The target is the glycerol operon regulatory protein from Actinomycetes, or possibly one domain of it. The site lies mostly on its loops, where aromatic and aliphatic side chains sit among acidic ones.

Target sequence: MAEPTLIGSVQRALRLLEAVAASEDPVSAKSLARMVGLPLPTTYHLLRTLVHEGYLRKLTEGYALGPLAAITGGTAKQALLPRVRPVLKSLRDEVRGATYLSIYSEGEIRLVDIADGPDAPCVDLWVGIQDSGHATAFGKCILAALPTPERDDYIGRHQLYDLTPNTITDRRVLARSLEHPSEIWADSEEYLLGTSCLAAPIRSGDVVGAVAVSLPSRRPVDASHSAALRRAARRLGWAVAVS

The starting minibinder, 94 residues long: MSKYEKELLKNLKKLKKEEKIVDAEFPRSILLEVIEFAAKDLKEYAKELKSGKPIYIREKVKIDGEIFKILKTPRSLLILSKNGFVLFYLRVEK

Folding the sequences together gives this model.
Amino acid sequence: MAEPTLIGSVQRALRLLEAVAASEDPVSAKSLARMVGLPLPTTYHLLRTLVHEGYLRKLTEGYALGPLAAITGGTAKQALLPRVRPVLKSLRDEVRGATYLSIYSEGEIRLVDIADGPDAPCVDLWVGIQDSGHATAFGKCILAALPTPERDDYIGRHQLYDLTPNTITDRRVLARSLEHPSEIWADSEEYLLGTSCLAAPIRSGDVVGAVAVSLPSRRPVDASHSAALRRAARRLGWAVAVS
Amino acid sequence: MSKYEKELLKNLKKLKKEEKIVDAEFPRSILLEVIEFAAKDLKEYAKELKSGKPIYIREKVKIDGEIFKILKTPRSLLILSKNGFVLFYLRVEK
């Protein structure tokens, strides 16, 4: 049985790609060189090739997965989940509430991942997220972050279902509520009675998203929840960065 | 065209546009059966609203092997797929 002939530079490039994929944050060329055991000049040549081919992208803070990384191993979601899930789980444990990551994609609000558990049960999503963006903290957070033409397009295409007595169902009232930027968005029993949510915007290149937490309405919300959400939003911003 | 038919066509068109990633479609007769099931106790529901009872009712029903969700609100009747897609929406005027 013949032994395969392996090409070292290909192996090293794949290890660099794997090292970036395994990290929650962008990774510097210096750190990558150490992880793979390469001289820095060699590391730069391999990274330049991976960026040119679309497998990595260069950011001010370091290297992250590029747009083609998902195609070779599956969908963009398959490449994203390992990076975002630990952040959501950490946030869930810190705030003791279920946590959610959503993005705006192809004109719709899409739920990417949920971190829940026995001590942090997720909201019963009876009406799907696609039809309740006006009523959820992360939906309003995303809509407020959109350019005005896209926000108006969304509001015009969606029925504003009256899910609770607190749901905003008037298009002009909703649009006005979304005019002013905020670091924290809330829904106080607007989706489901007994449940309130907070969300923070995720900004990363062309990606518009939100991280949210759901809590029983009886639990007080304070600055620690907002601070935890904003920290998670920054970490998730690195994880969702795609060129 | 009746109010129900207009809303049915509107919601089916919207669902099919968003559902072109999803192949599931329901026969019109099954959807109408779910609508009739949901509608049969709207008189009782309106009576409960006047008496100050809870105004938001969520039910699950199984018809022809498929699970449907029903949401009754003071202003609306919604029928949803098991995955939360709105299949039928009727706004009930005061």

At the outset, the binder's strands and loops cover two target patches, W126 to G128 and Q159 to P165. All structures and outcomes here are computed, not measured. Each design makes one change to the current lead, the best binder so far.

## Design 1: L80W

Problem: Binder L80, on strand 4, rests against target W126 and V127. What does L to W at position 80 do to affinity?

Solution: Lowers it, in the prediction. No reliable binding pose emerges, perhaps because tryptophan is too bulky for this spot.

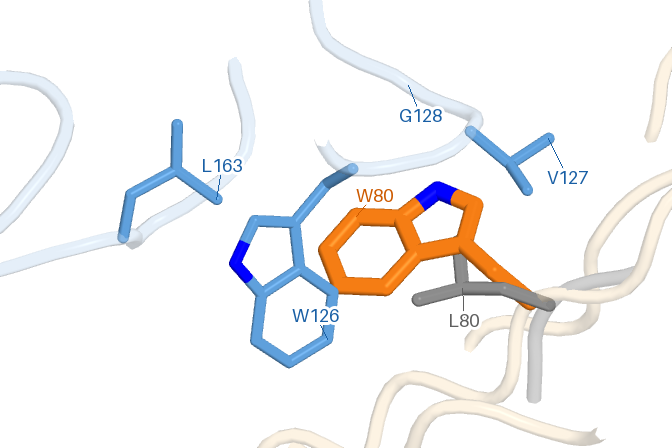
L80W beside target W126, V127, G128 and L163, with the old side chain gray, the new one orange and target residues blue. Here and below, any dashes link polar atoms that lie close in one sampled model; the description keeps to bonds found in a majority of the models.

## Design 2: R75K

Problem: Binder loop residue R75 grazes target D162. Does R to K at position 75 strengthen or weaken the complex?

Solution: Strengthens it, as modelled, and this becomes the current lead. K75 still only grazes D162, but the pose shifts. Binder Y56 leaves target L163 and P165 to lie against L193 and hydrogen-bond to its backbone. Binder R58 gains a salt bridge to target D124, while binder S76 loses its hydrogen bond to D162. The benefit probably comes from this repositioning.

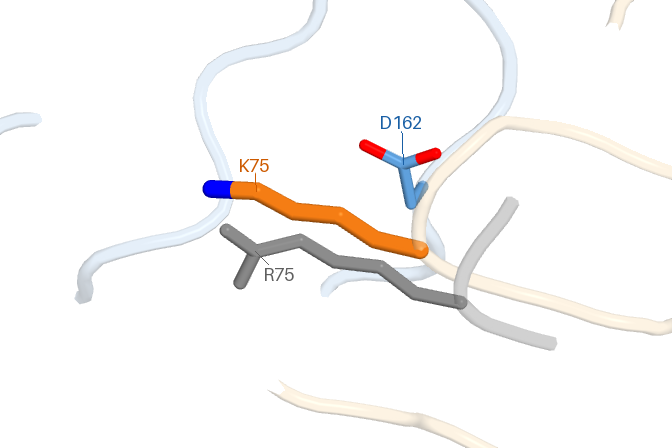
R75K beside target D162.

## Design 3: E66L

Problem: Binder E66, on strand 3, has no lasting target contact. Up, down or flat: how does E to L at position 66 affect binding?

Solution: Down, by prediction. Leucine makes no lasting contact either, yet the binder shifts and loses its links to target L193 and D124. The contacts don't explain why.

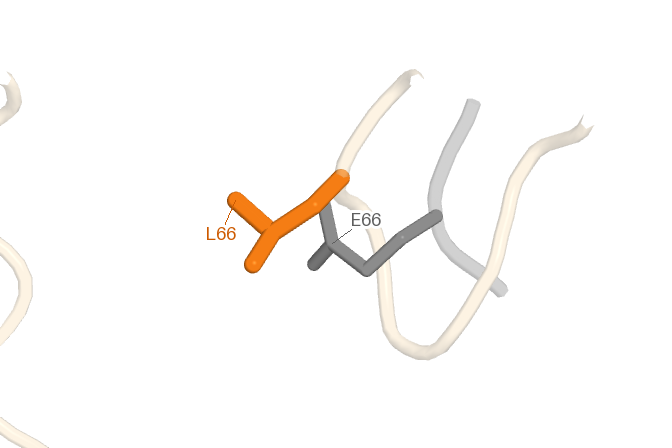
E66L, with no target residue close enough to draw.

## Design 4: E59H

Problem: Binder E59, on strand 2, brushes target W126. How does E to H at position 59 affect the favorability of binding?

Solution: Computed favorability goes down. Histidine also brushes W126, but the pose moves, separating binder Y56 from target L193 and binder L71 from target L163. The effect looks indirect.

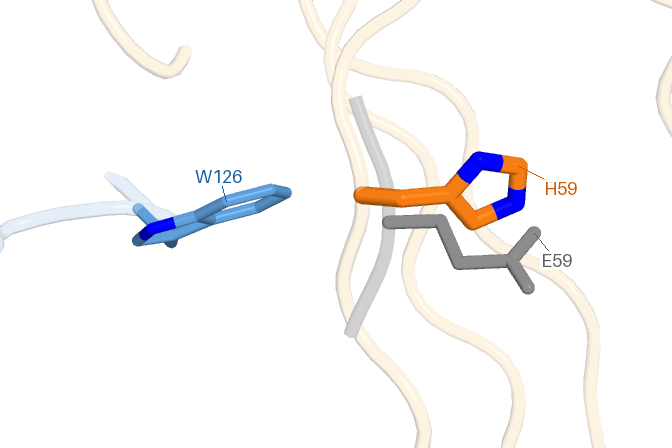
E59H beside target W126.

## Design 5: E59L

Problem: The lead retains E59, at the fringe of target W126. Is binding lower or higher after E to L at position 59?

Solution: Predicted binding is lower. Though hydrophobic, leucine gains no real purchase on W126, and the links to target L193 and D124 disappear. Glutamate may help orient the binder.

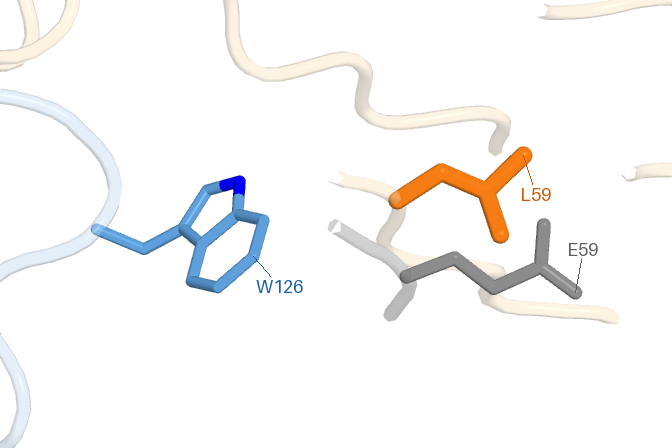
E59L beside target W126.

## Design 6: R58L

Problem: Binder R58, on strand 2, salt-bridges target D124 and lies against W126 and L192. Would R to L at position 58 make binding weaker or stronger?

Solution: Weaker, the prediction says. Of those partners, leucine keeps only W126, and binder Y56 leaves target L193. Arginine's charge and reach both seem useful.

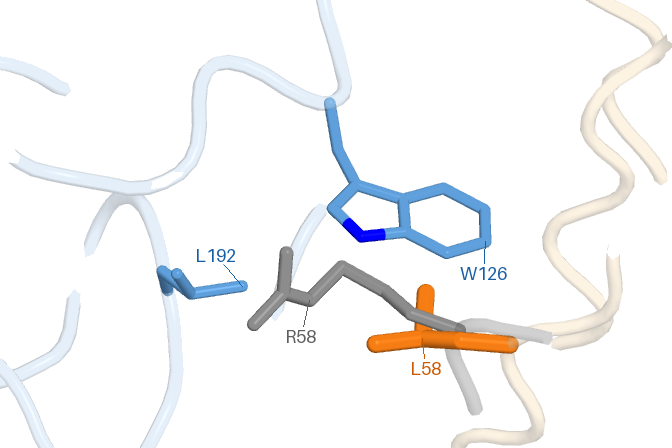
R58L near target W126 and L192, with the old binder overlaid on the new pose.

## Design 7: V86I

Problem: Binder loop residue V86 nestles against target D131 and Y161, and its backbone hydrogen-bonds to D131. What does V to I at position 86 do to affinity?

Solution: Lowers it, as computed. Isoleucine touches both residues but loses the hydrogen bond. Its extra carbon may nudge the backbone away.

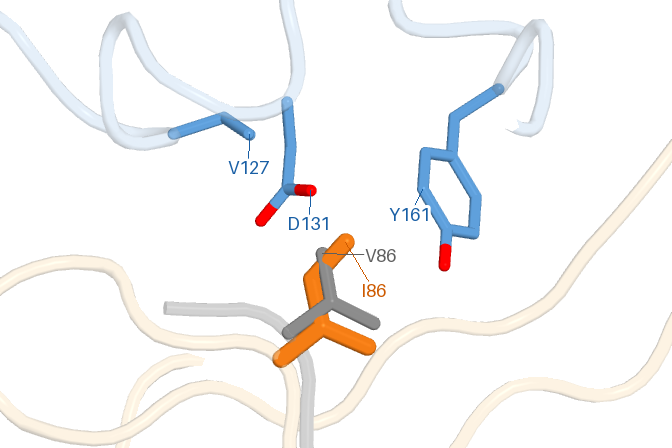
V86I beside target V127, D131 and Y161.

## Design 8: P27M

Problem: Binder P27, in a loop, skims target Y161. Does P to M at position 27 strengthen or weaken the complex?

Solution: The modelled complex weakens. Methionine finds no steady partner, and hydrogen bonds from binder Y56 and K69 to the backbones of target L193 and W126 vanish. Proline's rigidity may support the binder's shape.

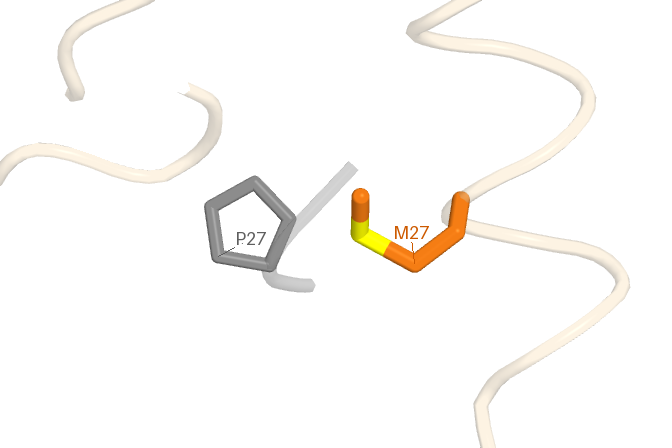
P27M, with the old binder overlaid on the new pose.

## Design 9: E59V

Problem: Binder E59 has only glancing contact with target W126. Up, down or flat: where does E to V at position 59 send binding?

Solution: Down, in the prediction. Valine suits strands but still only skims W126, and contacts with target L192 and L193 are lost. Histidine, leucine and valine all remove a negative charge, which may be their shared drawback.

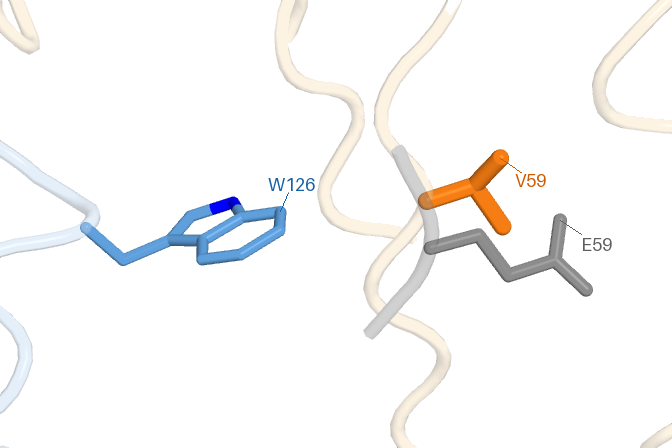
E59V beside target W126.

## Design 10: L71R

Problem: Binder L71, on strand 3, sits against target L163. How does L to R at position 71 affect the favorability of binding?

Solution: It is predicted to fall. Arginine reaches target W126, salt-bridges D162 and hydrogen-bonds to the backbones of D162 and L163. However, binder T73 loses its hold on D162 and L163, and binder R58 leaves target L192. The new bonds may not repay those losses and the cost of burying a charge.

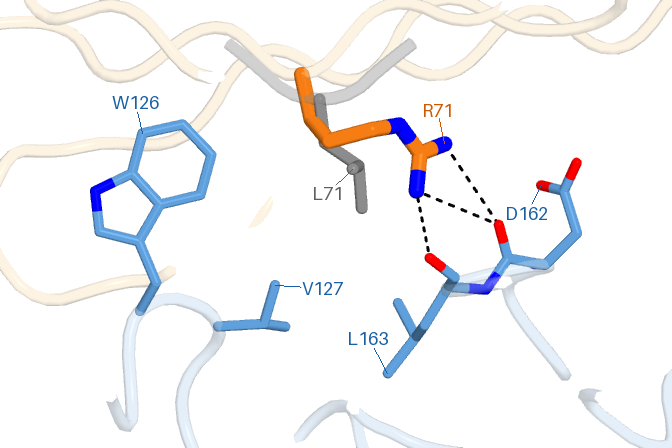
L71R among target W126, V127, D162 and L163.

## Design 11: V86K

Problem: Binder V86 touches the target's acidic D131 and aromatic Y161. Is binding lower or higher after V to K at position 86?

Solution: Far lower, by prediction, with no dependable pose. Lysine could in principle pair with D131, but alongside the isoleucine result, this suggests that a compact side chain matters more.

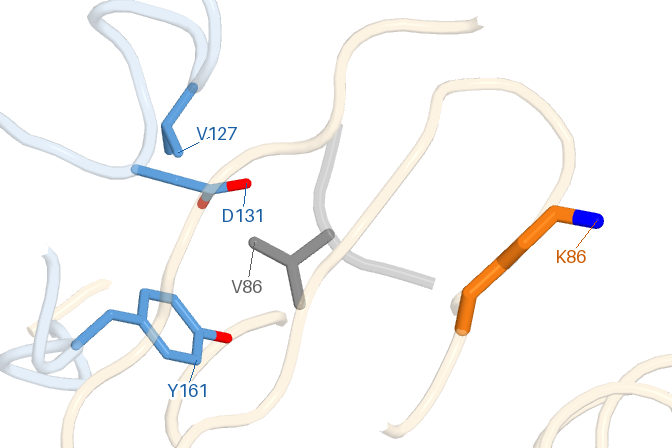
V86K overlaid on the earlier pose, near target V127, D131 and Y161.

## Design 12: L71V

Problem: Binder L71 makes a hydrophobic contact with target L163. Would L to V at position 71 give weaker or stronger binding?

Solution: Weaker, as modelled. Valine loses L163 and merely grazes target W126, while the bonds to target L193 and D124 break. Taken with arginine, this suggests the position needs both nonpolar character and leucine's reach.

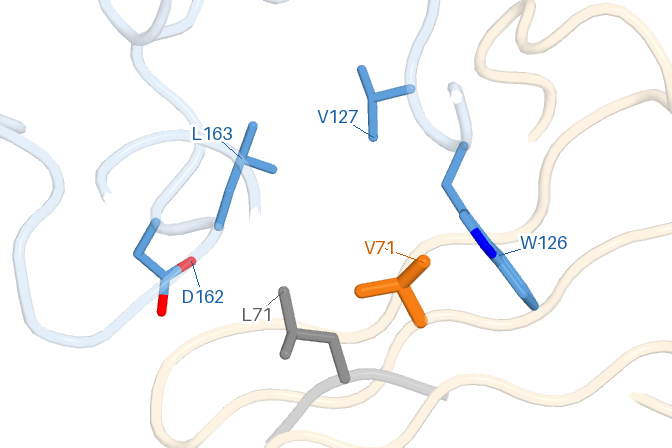
L71V among target W126, V127, D162 and L163.

## Design 13: G84P

Problem: The backbone of binder loop residue G84 hydrogen-bonds to target Q130 and the backbone of G128. What does G to P at position 84 do to affinity?

Solution: Lowers predicted affinity sharply, leaving no convincing pose. Proline lacks a backbone NH and cannot adopt many of glycine's conformations, so it probably disrupts this pairing.

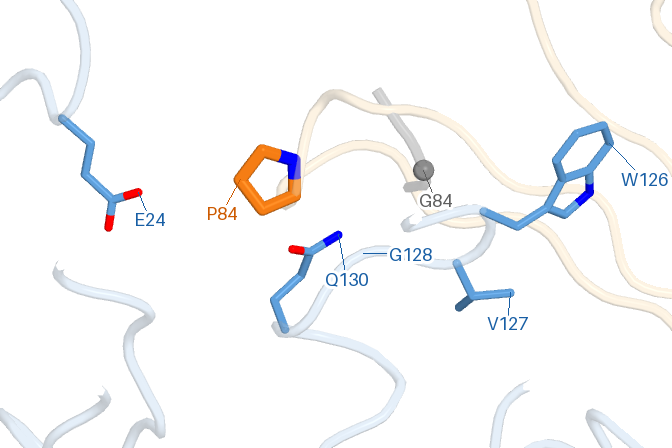
G84P overlaid on the earlier pose, near target W126, V127, G128 and Q130.

## Design 14: I70D

Problem: Binder I70, on strand 3, hardly meets target W126. Does I to D at position 70 strengthen or weaken the complex?

Solution: Weakens it greatly in the computation, and no trustworthy pose remains. Aspartate is charged and a poor strand former, so it may unsettle the strand carrying binder K69 and L71.

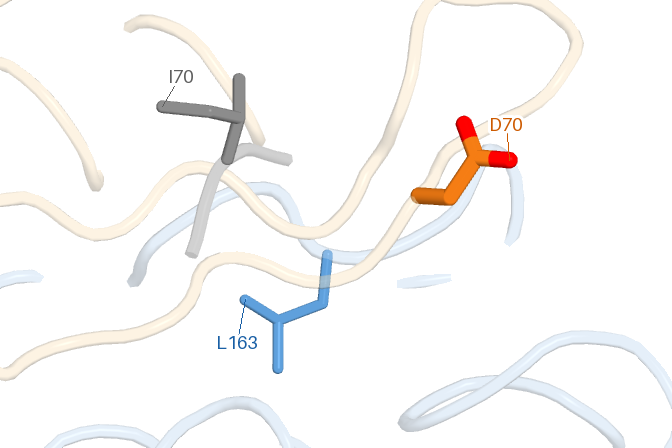
I70D overlaid on the earlier pose, near target L163.

## Design 15: R91P

Problem: Binder R91, on strand 5, hydrogen-bonds to target T169. Up, down or flat: how does R to P at position 91 affect binding?

Solution: Down, as predicted. Proline loses T169 and may distort the strand. The shifted binder adds hydrogen bonds to target D162, but gives up the one to L193.

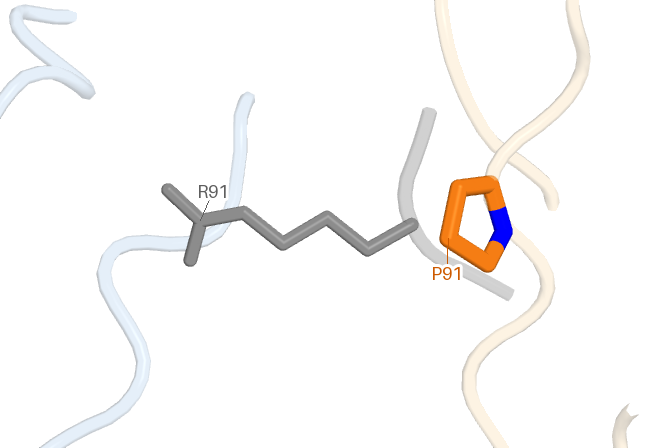
R91P, with the old binder overlaid on the new pose.

## Design 16: F37K

Problem: Binder F37, in helix 2, has no persistent target contact. How does F to K at position 37 affect the favorability of binding?

Solution: Computed favorability drops. Lysine also lacks a steady partner, and the binder slips from target L193 and D124. Losing the aromatic ring may disturb the binder's own packing.

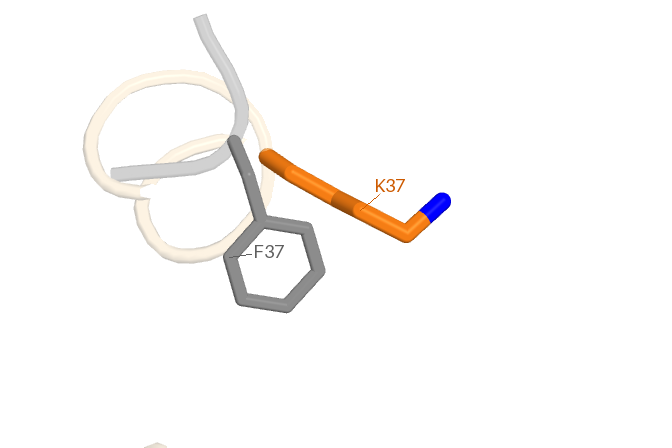
F37K, with the old binder overlaid on the new pose.

## Design 17: L32E

Problem: Binder L32, also in helix 2, makes no lasting target contact. Is binding lower or higher after L to E at position 32?

Solution: Far higher, by prediction, making this the current lead. E32 has no steady target contact itself, but binder S76 and R91 now press against target D162, and binder Y89 hydrogen-bonds to that residue's backbone. This tighter grip may underlie the gain, though the contacts don't reveal how glutamate causes it.

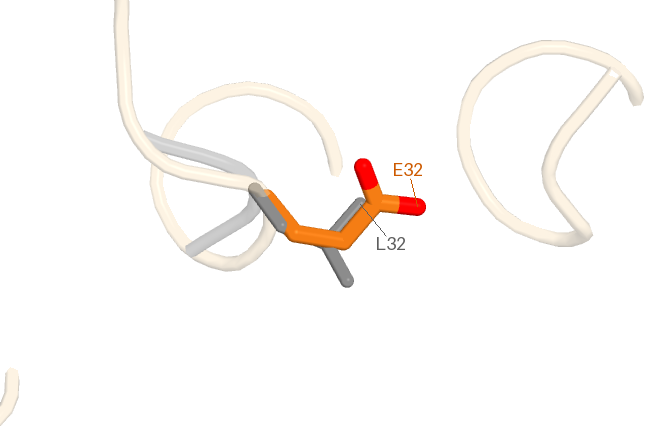
L32E, with the old binder overlaid on the new pose.

## What this target wants

The best design carries R75K and L32E, and is predicted to bind far better than the start.

Its sequence: MSKYEKELLKNLKKLKKEEKIVDAEFPRSILEEVIEFAAKDLKEYAKELKSGKPIYIREKVKIDGEIFKILKTPKSLLILSKNGFVLFYLRVEK

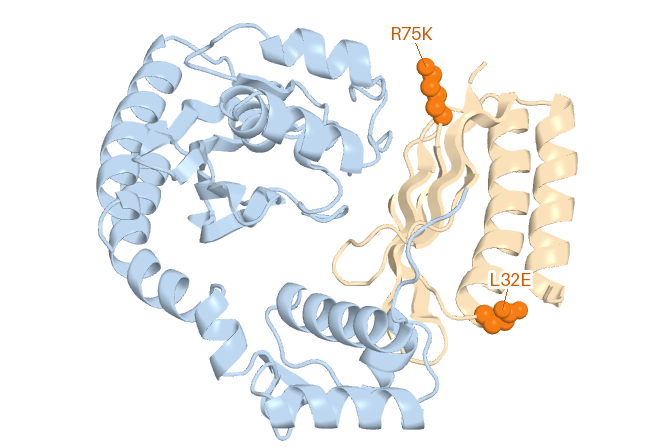
The final complex, with the target pale blue, the binder pale orange and the changed side chains as orange spheres.

The predictions favor well-fitted nonpolar side chains at the center: leucine at binder position 80 against target W126 and V127, leucine at 71 against L163, and valine at 86 against Y161 and D131. Glycine at binder position 84 suits the backbone pairing with target G128.

Around that center, they favor polar anchors: a long, positive side chain at binder position 58 for target D124, tyrosine at 56 for the backbone of L193, and hydrogen-bond donors at 73, 76, 89 and 91 for D162 and T169.

They disfavor extra bulk at binder positions 80 and 86, shortening or charging 71, proline at 84 or 91, the charges tried at 37 and 70, and the replacements tried for P27, E59 and E66. Positions with little or no target contact deserve attention too, since both predicted gains, lysine at 75 and glutamate at 32, come from there.